# A minibinder on the helical face of a DinB-like protein

The binder covers a mostly helical patch of a bacterial DinB-like domain-containing protein, where alanines and a leucine lie among charged residues and a histidine.

Target: MSDTFAPGARAGIDFEGRLDDIRRRLDEVAPAPLPAGLTDPDPGGEERWEAAQVWAHMAEFVGYWHDQLRSVIAEYAGDPVPFGRTKRDAARIAAIELGRHEPVDELARRTREALAAVTGDLAGLSTAEWKAAGLHETVGVMDLEAIVERFIVGHMEEHLDQLKGLATATATATD

Starting 76-residue binder: GPSLNEQLRRLIRMLLQIDPGLPAVARRLIAAIQSDAAADGSGSRRRRRRRRRRLSDATIEAIMQALQRAIRSKTK

Predicted starting complex, target first:
């Protein structure tokens, strides 16, 4: 399948459709009981989380990366704009470890609101805005499409897959 | 009024009183704030701080929001 040059229209990259699917998956998983267990370690890392930590992270990172995306777009003038954070970021750690104690329905509401905001924003971006680029401390230079894929859409899909994996493992052990 | 750092310390102390079972995350947050406060001492510009990182106001505000939500959740 050939790439298109429309924003978010590359083969296998349908941000609008994937964000719609993400919202549907959130609606399905939010009312379910929190599964037990720890996620598999992330690639190249050692983080293994309980389901509550995954929820706390989702509730925080969508808004964070959306703000970063907006800053990259606003500041871009031909040179990649420094942006982002690493796993060592104090606010990231606080959001996960404090947020894991919040009710899931509150974390889900915040996640939905953040996703709705980014969905609306992406739908309104011009071709020129899609040409913006950021400079991430550890990843390097990223165009806007790569930022959205890695830090928002793909990131949500990965964490929803983690929750599904925990739920499947819990159901098998209980049965 | 009180600085962002003072407000943050107050919120951490409040959380620890409500839920003393958060020692690992509380220790990490306190350590980060204490490192930032040490750099903020009178005449702090006189010495380089090569082993410490200052928290930005945006980071402090984000941590405060997370703390406030956690405290609210614990008191309901």
């Amino acid at each position: 399948m050939s790439d298109t040059f429309a924003p978010g229209a590359r083969a296998g990259i349908d941000f609008e459709g994937r964000l719609d699917d993400i919202r549907r998956r959130l609606d399905e998983v939010a009312p379910a009981p929190l599964p037990a267990g720890l996620t598999d370690p992330d690639p190249g890392g050692e983080e293994r989380w309980e389901a509550a930590q995954v929820w706390a992270h989702m509730a925080e990172f969508v808004g964070y990366w959306h703000d970063q995306l907006r800053s990259v777009i606003a500041e871009y003038a031909g040179d990649p704009v420094p942006f982002g954070r690493t796993k060592r970021d104090a606010a990231r750690i606080a959001a996960i470890e404090l947020g894991r104690h919040e009710p899931v329905d509150e974390l889900a509401r915040r996640t939905r609101e953040a996703l709705a905001a980014v969905t609306g924003d992406l739908a309104g971006l011009s071709t020129a805005e899609w040409k913006a680029a950021g400079l991430h401390e550890t990843v390097g230079v990223m165009d806007l499409e790569a930022i959205v894929e890695r830090f928002i859409v793909g990131h949500m899909e990965e964490h929803l897959d983690q929750l599904k994996g925990l739920a499947t493992a819990t159901a098998t052990a209980t049965d | 009024g009180p600085s962002l750092n003072e407000q943050l310390r107050r919120l951490i102390r409040m959380l620890l009183q409500i839920d003393p079972g958060l020692p690992a995350v509380a220790r990490r947050l306190i350590a980060a704030i204490q490192s930032d406060a040490a750099a903020d001492g009178s005449g702090s510009r006189r010495r380089r701080r090569r082993r410490r990182r200052r928290l930005s106001d945006a980071t402090i505000e984000a941590i405060m929001q997370a703390l406030q939500r956690a405290i609210r959740s614990k008191t309901k």

At the start, the binder's helix 3 rests I63 on the target's A90, A91 and A94, sets L67 against L98, and pairs R69 with E102. From helix 2, V25 meets the target's E97. Throughout, residues numbered above 76 belong to the target and all others to the binder.

All structures, and all judgments of whether binding rises, falls or holds, are computed rather than measured. Each mutant is built on the current lead and compared with it.

## The faces of helices 2 and 3

The first mutant carries L29I and A39E, and its predicted affinity goes down. In the starting design, L29 on helix 2 grazes the target's A94 and L98, while A39 in a loop makes no lasting contact. The mutant cannot be placed reliably on the target, leaving the cause unclear.

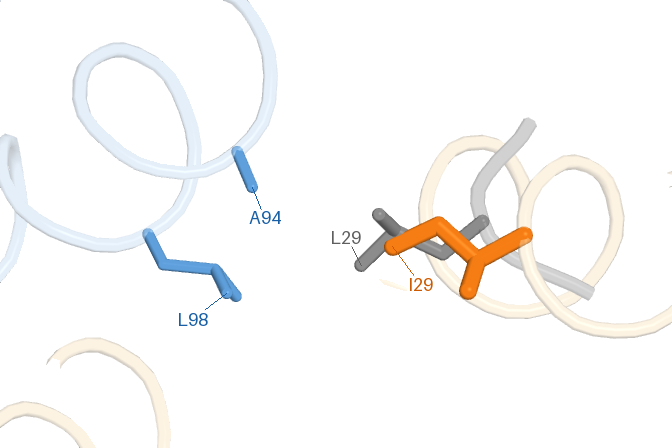
L29I overlaid on the starting complex near A94 and L98, with the old side chain gray, the new one orange and target residues blue. Throughout, dashed lines are the polar contacts of just the one model drawn; the text follows the consensus of the predictions, so the two can differ.

Together, A66N and A70L are predicted to be strongly affinity-enhancing. Both helix 3 alanines only brush the target, whereas N66 packs against A95 and L98, and L70 against L98 and H101. The larger side chains probably fill space that alanine leaves empty. The binder's R28 also gains a salt bridge to the target's E97. This mutant becomes the current lead.

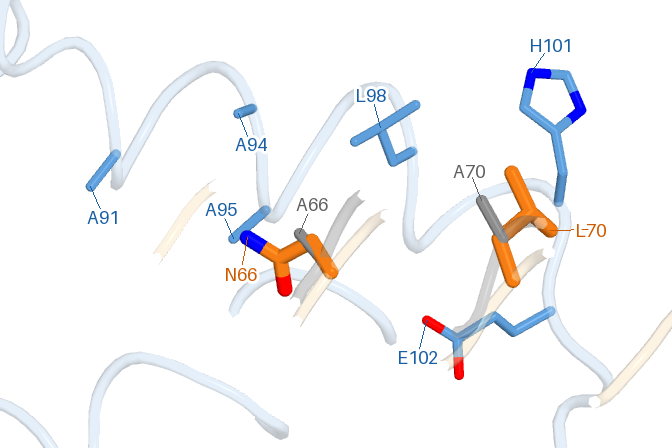
A66N and A70L beside the target's A95, L98 and H101.

With L29N and L67F, the modelled grip is far looser. Both leucines lie against the target's L98 in the lead, and the mutant has no dependable binding position. Asparagine may be too polar for this greasy contact, or phenylalanine too bulky.

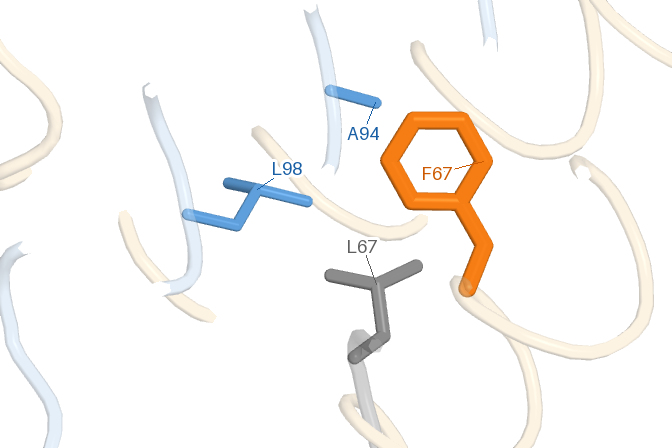
L67F near the target's A94 and L98.

The pair V25H and R69Q seems, computationally, to hurt binding badly, and no trustworthy complex emerges. V25 touches the target's L98 in the lead, and R69 forms a salt bridge with E102 while lying near the like-charged R110. Losing either the nonpolar contact or the ion pair could be responsible.

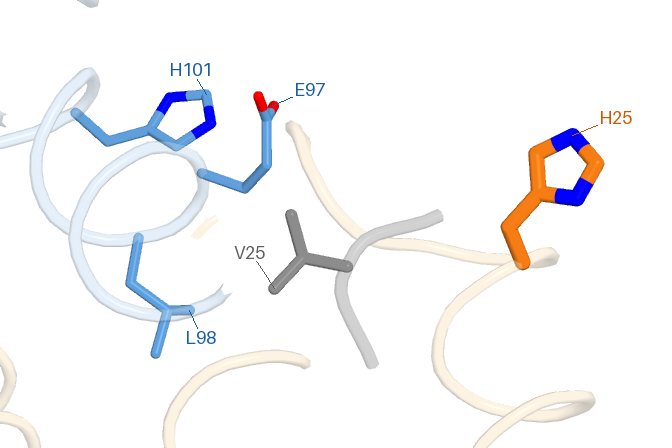
V25H overlaid on the lead near the target's E97, L98 and H101.

## Helix contacts and the connecting loop

For L29I with S42R, predicted binding stays about level. Isoleucine meets the target's L98 just as leucine does, and loop position 42 makes no steady contact either way. Position 29 appears to accept either isomer here. The lead is unchanged.

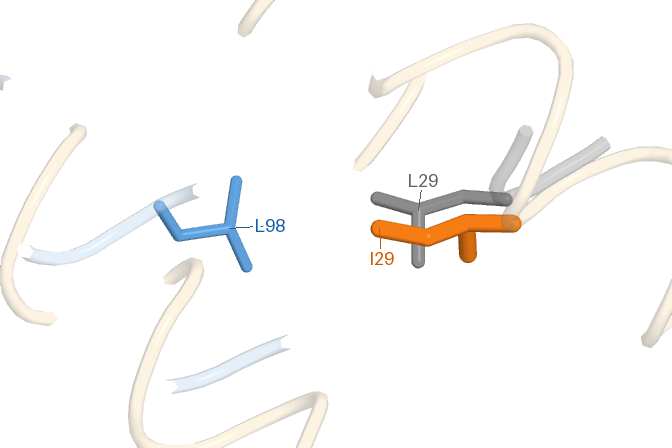
L29I beside the target's L98.

Combining R53G and L70T is predicted to make a much looser binder, with no reliable placement. R53 sits in a loop without lasting target contact, but L70 covers the target's L98 and H101. That makes the shorter, more polar threonine the likelier cause, though it is not tested alone.

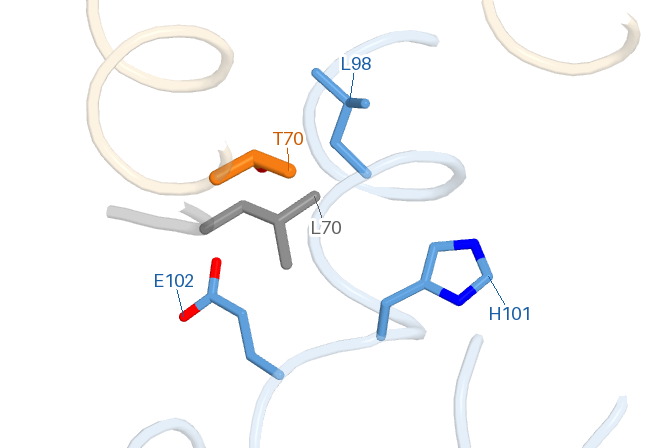
L70T near the target's L98, H101 and E102.

For A26I, L29I and R48P together, computed affinity is up. I26 now just reaches the target's L98, I29 adds A94 to its L98 contact, and V25 returns to E97. Loop position 48 remains out of contact. Fuller nonpolar packing along helix 2 may explain the gain, but no single mutation can claim it. All three pass into the current lead.

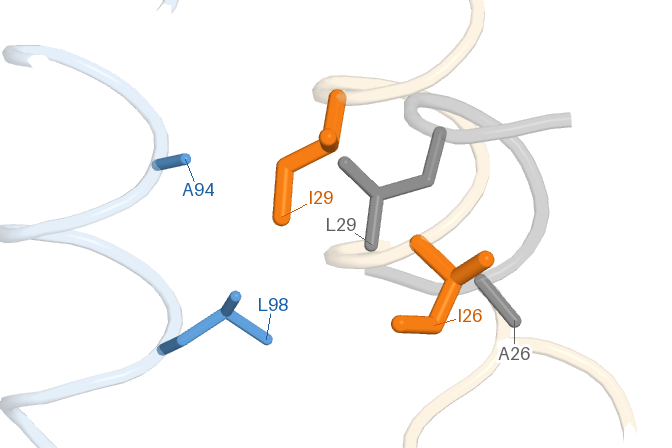
L29I and A26I facing the target's A94 and L98.

The mutant with E6R, L70I and K76R is predicted to be strongly affinity-reducing. Positions 6 and 76 never settle against the target. I70 keeps the L98 and H101 contacts and adds E102, while the binder's R28 stops packing against E97. Like threonine, isoleucine branches close to the backbone and may fit less well here, although the contacts hardly explain so large a drop.

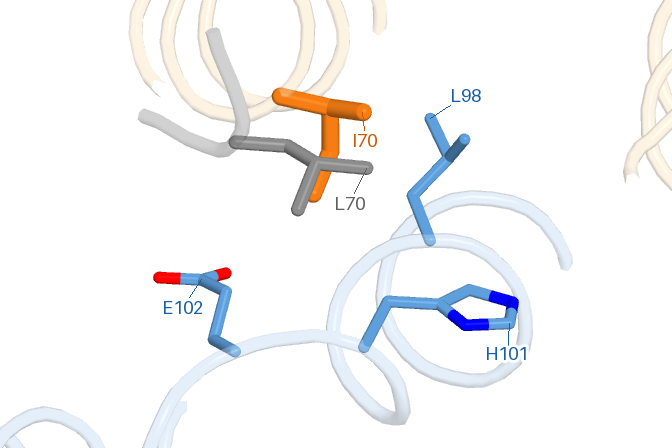
L70I beside the target's L98, H101 and E102.

## The middle of the interface

With V25I and L67A, the expected hold on the target is much weaker. I25 keeps valine's contact with E97, but A67 scarcely reaches L98. The binder's L15, on helix 1, now meets L98, apparently without making up the loss. Shortening leucine to alanine plausibly leaves a gap.

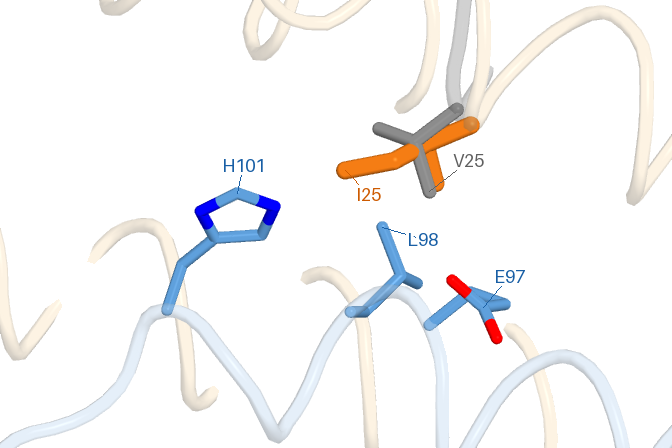
V25I near the target's E97, L98 and H101.

The trio L15D, I29L and I63R appears very harmful to predicted binding, and the binder's position becomes uncertain. In the lead, L15 skims the target's L98, I29 lies on A94 and L98, and I63 covers A90, A91 and A94. Placing charges against these nonpolar residues is probably costlier than restoring leucine at 29.

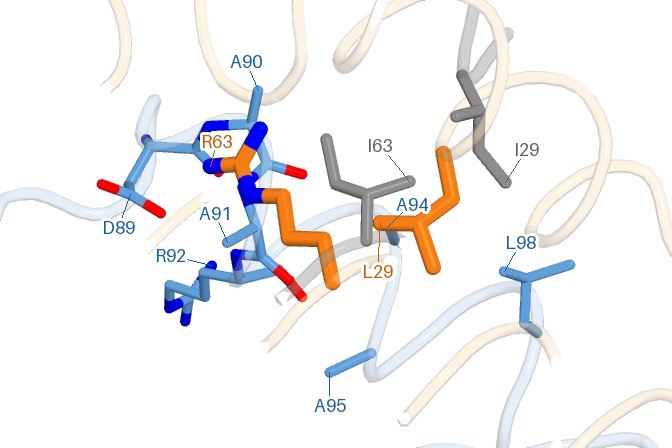
I63R and I29L overlaid on the lead near the target's A90, A91, A94 and L98.

With A32V and N66V, computed binding falls steeply. A32 on helix 2 nestles against the target's A90 and I93, a contact that valine loses despite its greater size. V66 still meets A95 and L98, but R28's packing against E97 goes. Position 32 may have little spare room, though the change at 66 could also contribute.

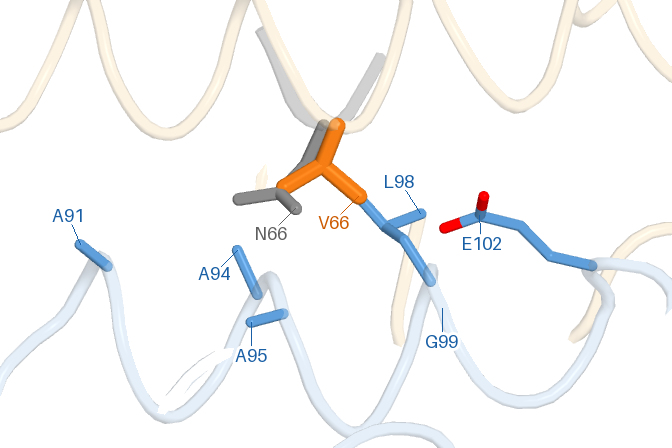
N66V beside the target's A95 and L98.

Pairing V25R with N66A is expected to loosen binding greatly. R25 trades packing on the target's E97 for a hydrogen bond to H101, while A66 loses A95 and only brushes L98. The binder shifts, and R28 no longer lies against E97. One new hydrogen bond seems a poor exchange for this packing.

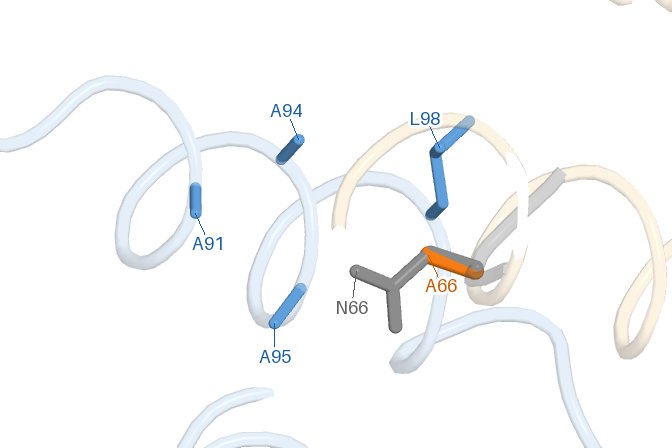
N66A near the target's A95 and L98.

## The ends of helix 2 and the loop beyond

For V25K with D36M, predicted affinity is sharply down. K25 leaves the target's E97 and just grazes H101, while M36 reaches R88 and I93 where aspartate only skimmed A90. Despite some added contacts elsewhere, R28 loses its packing and salt bridge with E97, and I29 loses A94. A long, charged residue at 25 may unsettle helix 2, although M36 could share the blame.

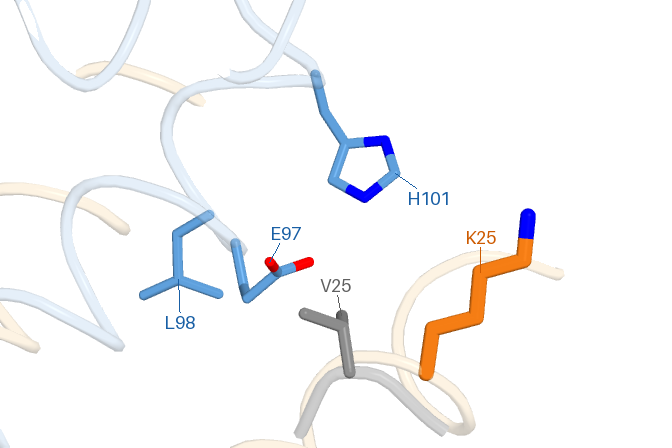
V25K near the target's E97, L98 and H101.

The loop mutations R53G and S56P are together predicted to enhance affinity. Neither position contacts the target steadily, before or after. Yet V25 gains packing with the target's H101, D36 with D89, and R69 with E102. Glycine permits unusual backbone angles and proline restricts them, so the pair may indirectly adjust how the helices sit. This mutant becomes the current lead.

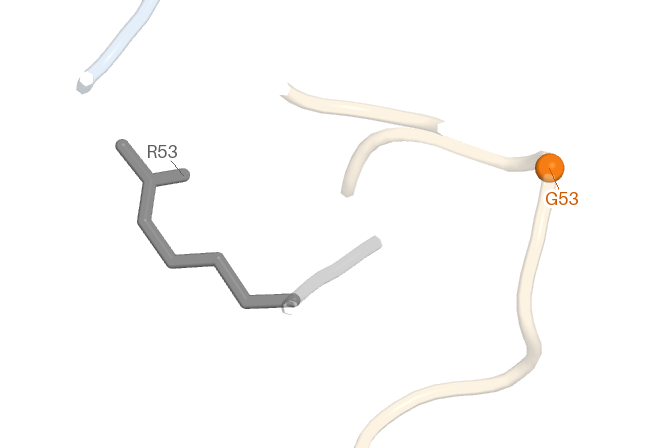
R53G, with the previous binder overlaid on the new complex and no target residue close enough to show.

With V25R and I33G, the modelled grip is far weaker, and no convincing complex forms. In the lead, V25 fits against the target's E97 and H101, and I33 lightly touches A90. Arginine may disrupt the compact contact at 25, and glycine tends to destabilize a helix.

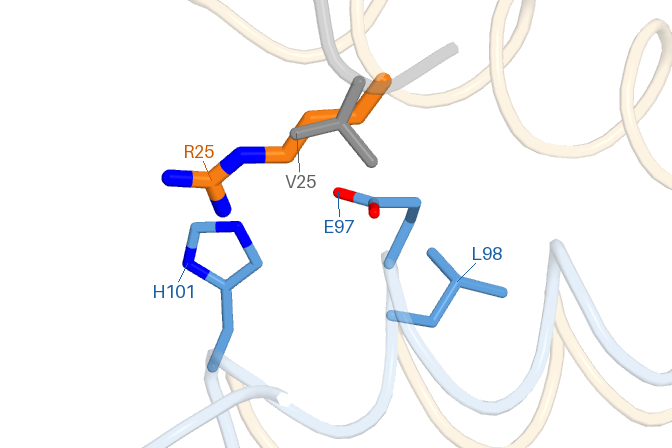
V25R overlaid on the lead near the target's E97, L98 and H101.

The combination of D36L and G43R looks very damaging to predicted binding. Although close to the like-charged D89 of the target, D36 packs against it and A90, and hydrogen-bonds to the A90 backbone. Leucine cannot make that bond and only brushes R88 and A90. Loop position 43 stays out of contact, while V25 loses E97 and R69 loses its packing with E102. The backbone bond may be worth the nearby repulsion.

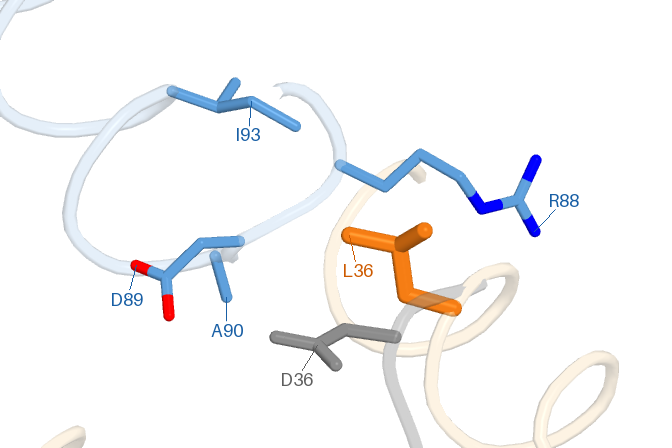
D36L near the target's R88, D89, A90 and I93.

## What this target wants from a binder

The best design carries A26I, L29I, R48P, R53G, S56P, A66N and A70L. Its modelled interface is confident, and it is predicted to bind far better than the starting design.

Final binder: GPSLNEQLRRLIRMLLQIDPGLPAVIRRIIAAIQSDAAADGSGSRRRPRRRRGRLPDATIEAIMQNLQRLIRSKTK

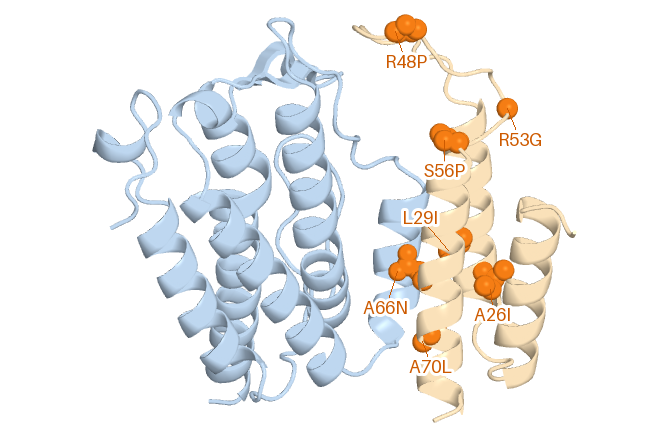
The final complex, with the target pale blue, the binder pale orange and side chains that differ from the start as orange spheres.

The predictions favor aliphatic packing on the target's A90, A91, A94 and L98, supplied by I29, I63, L67 and L70, with N66 against A95. They favor compact residues at binder positions 25 and 32: valine against E97 and H101, and alanine against A90 and I93. Polar contacts complete the fit, with R28 pairing with E97, D36 bonding to the A90 backbone and R69 lying against E102. Glycine at 53 and proline at 56 may help together from outside the interface.

Since mutations are always tested in combination, the cautions are inferences. The predictions discourage long, charged side chains at 25, charges against the nonpolar patch, trimming 66 or 67 to alanine, threonine or isoleucine at 70, and nonpolar replacements for D36.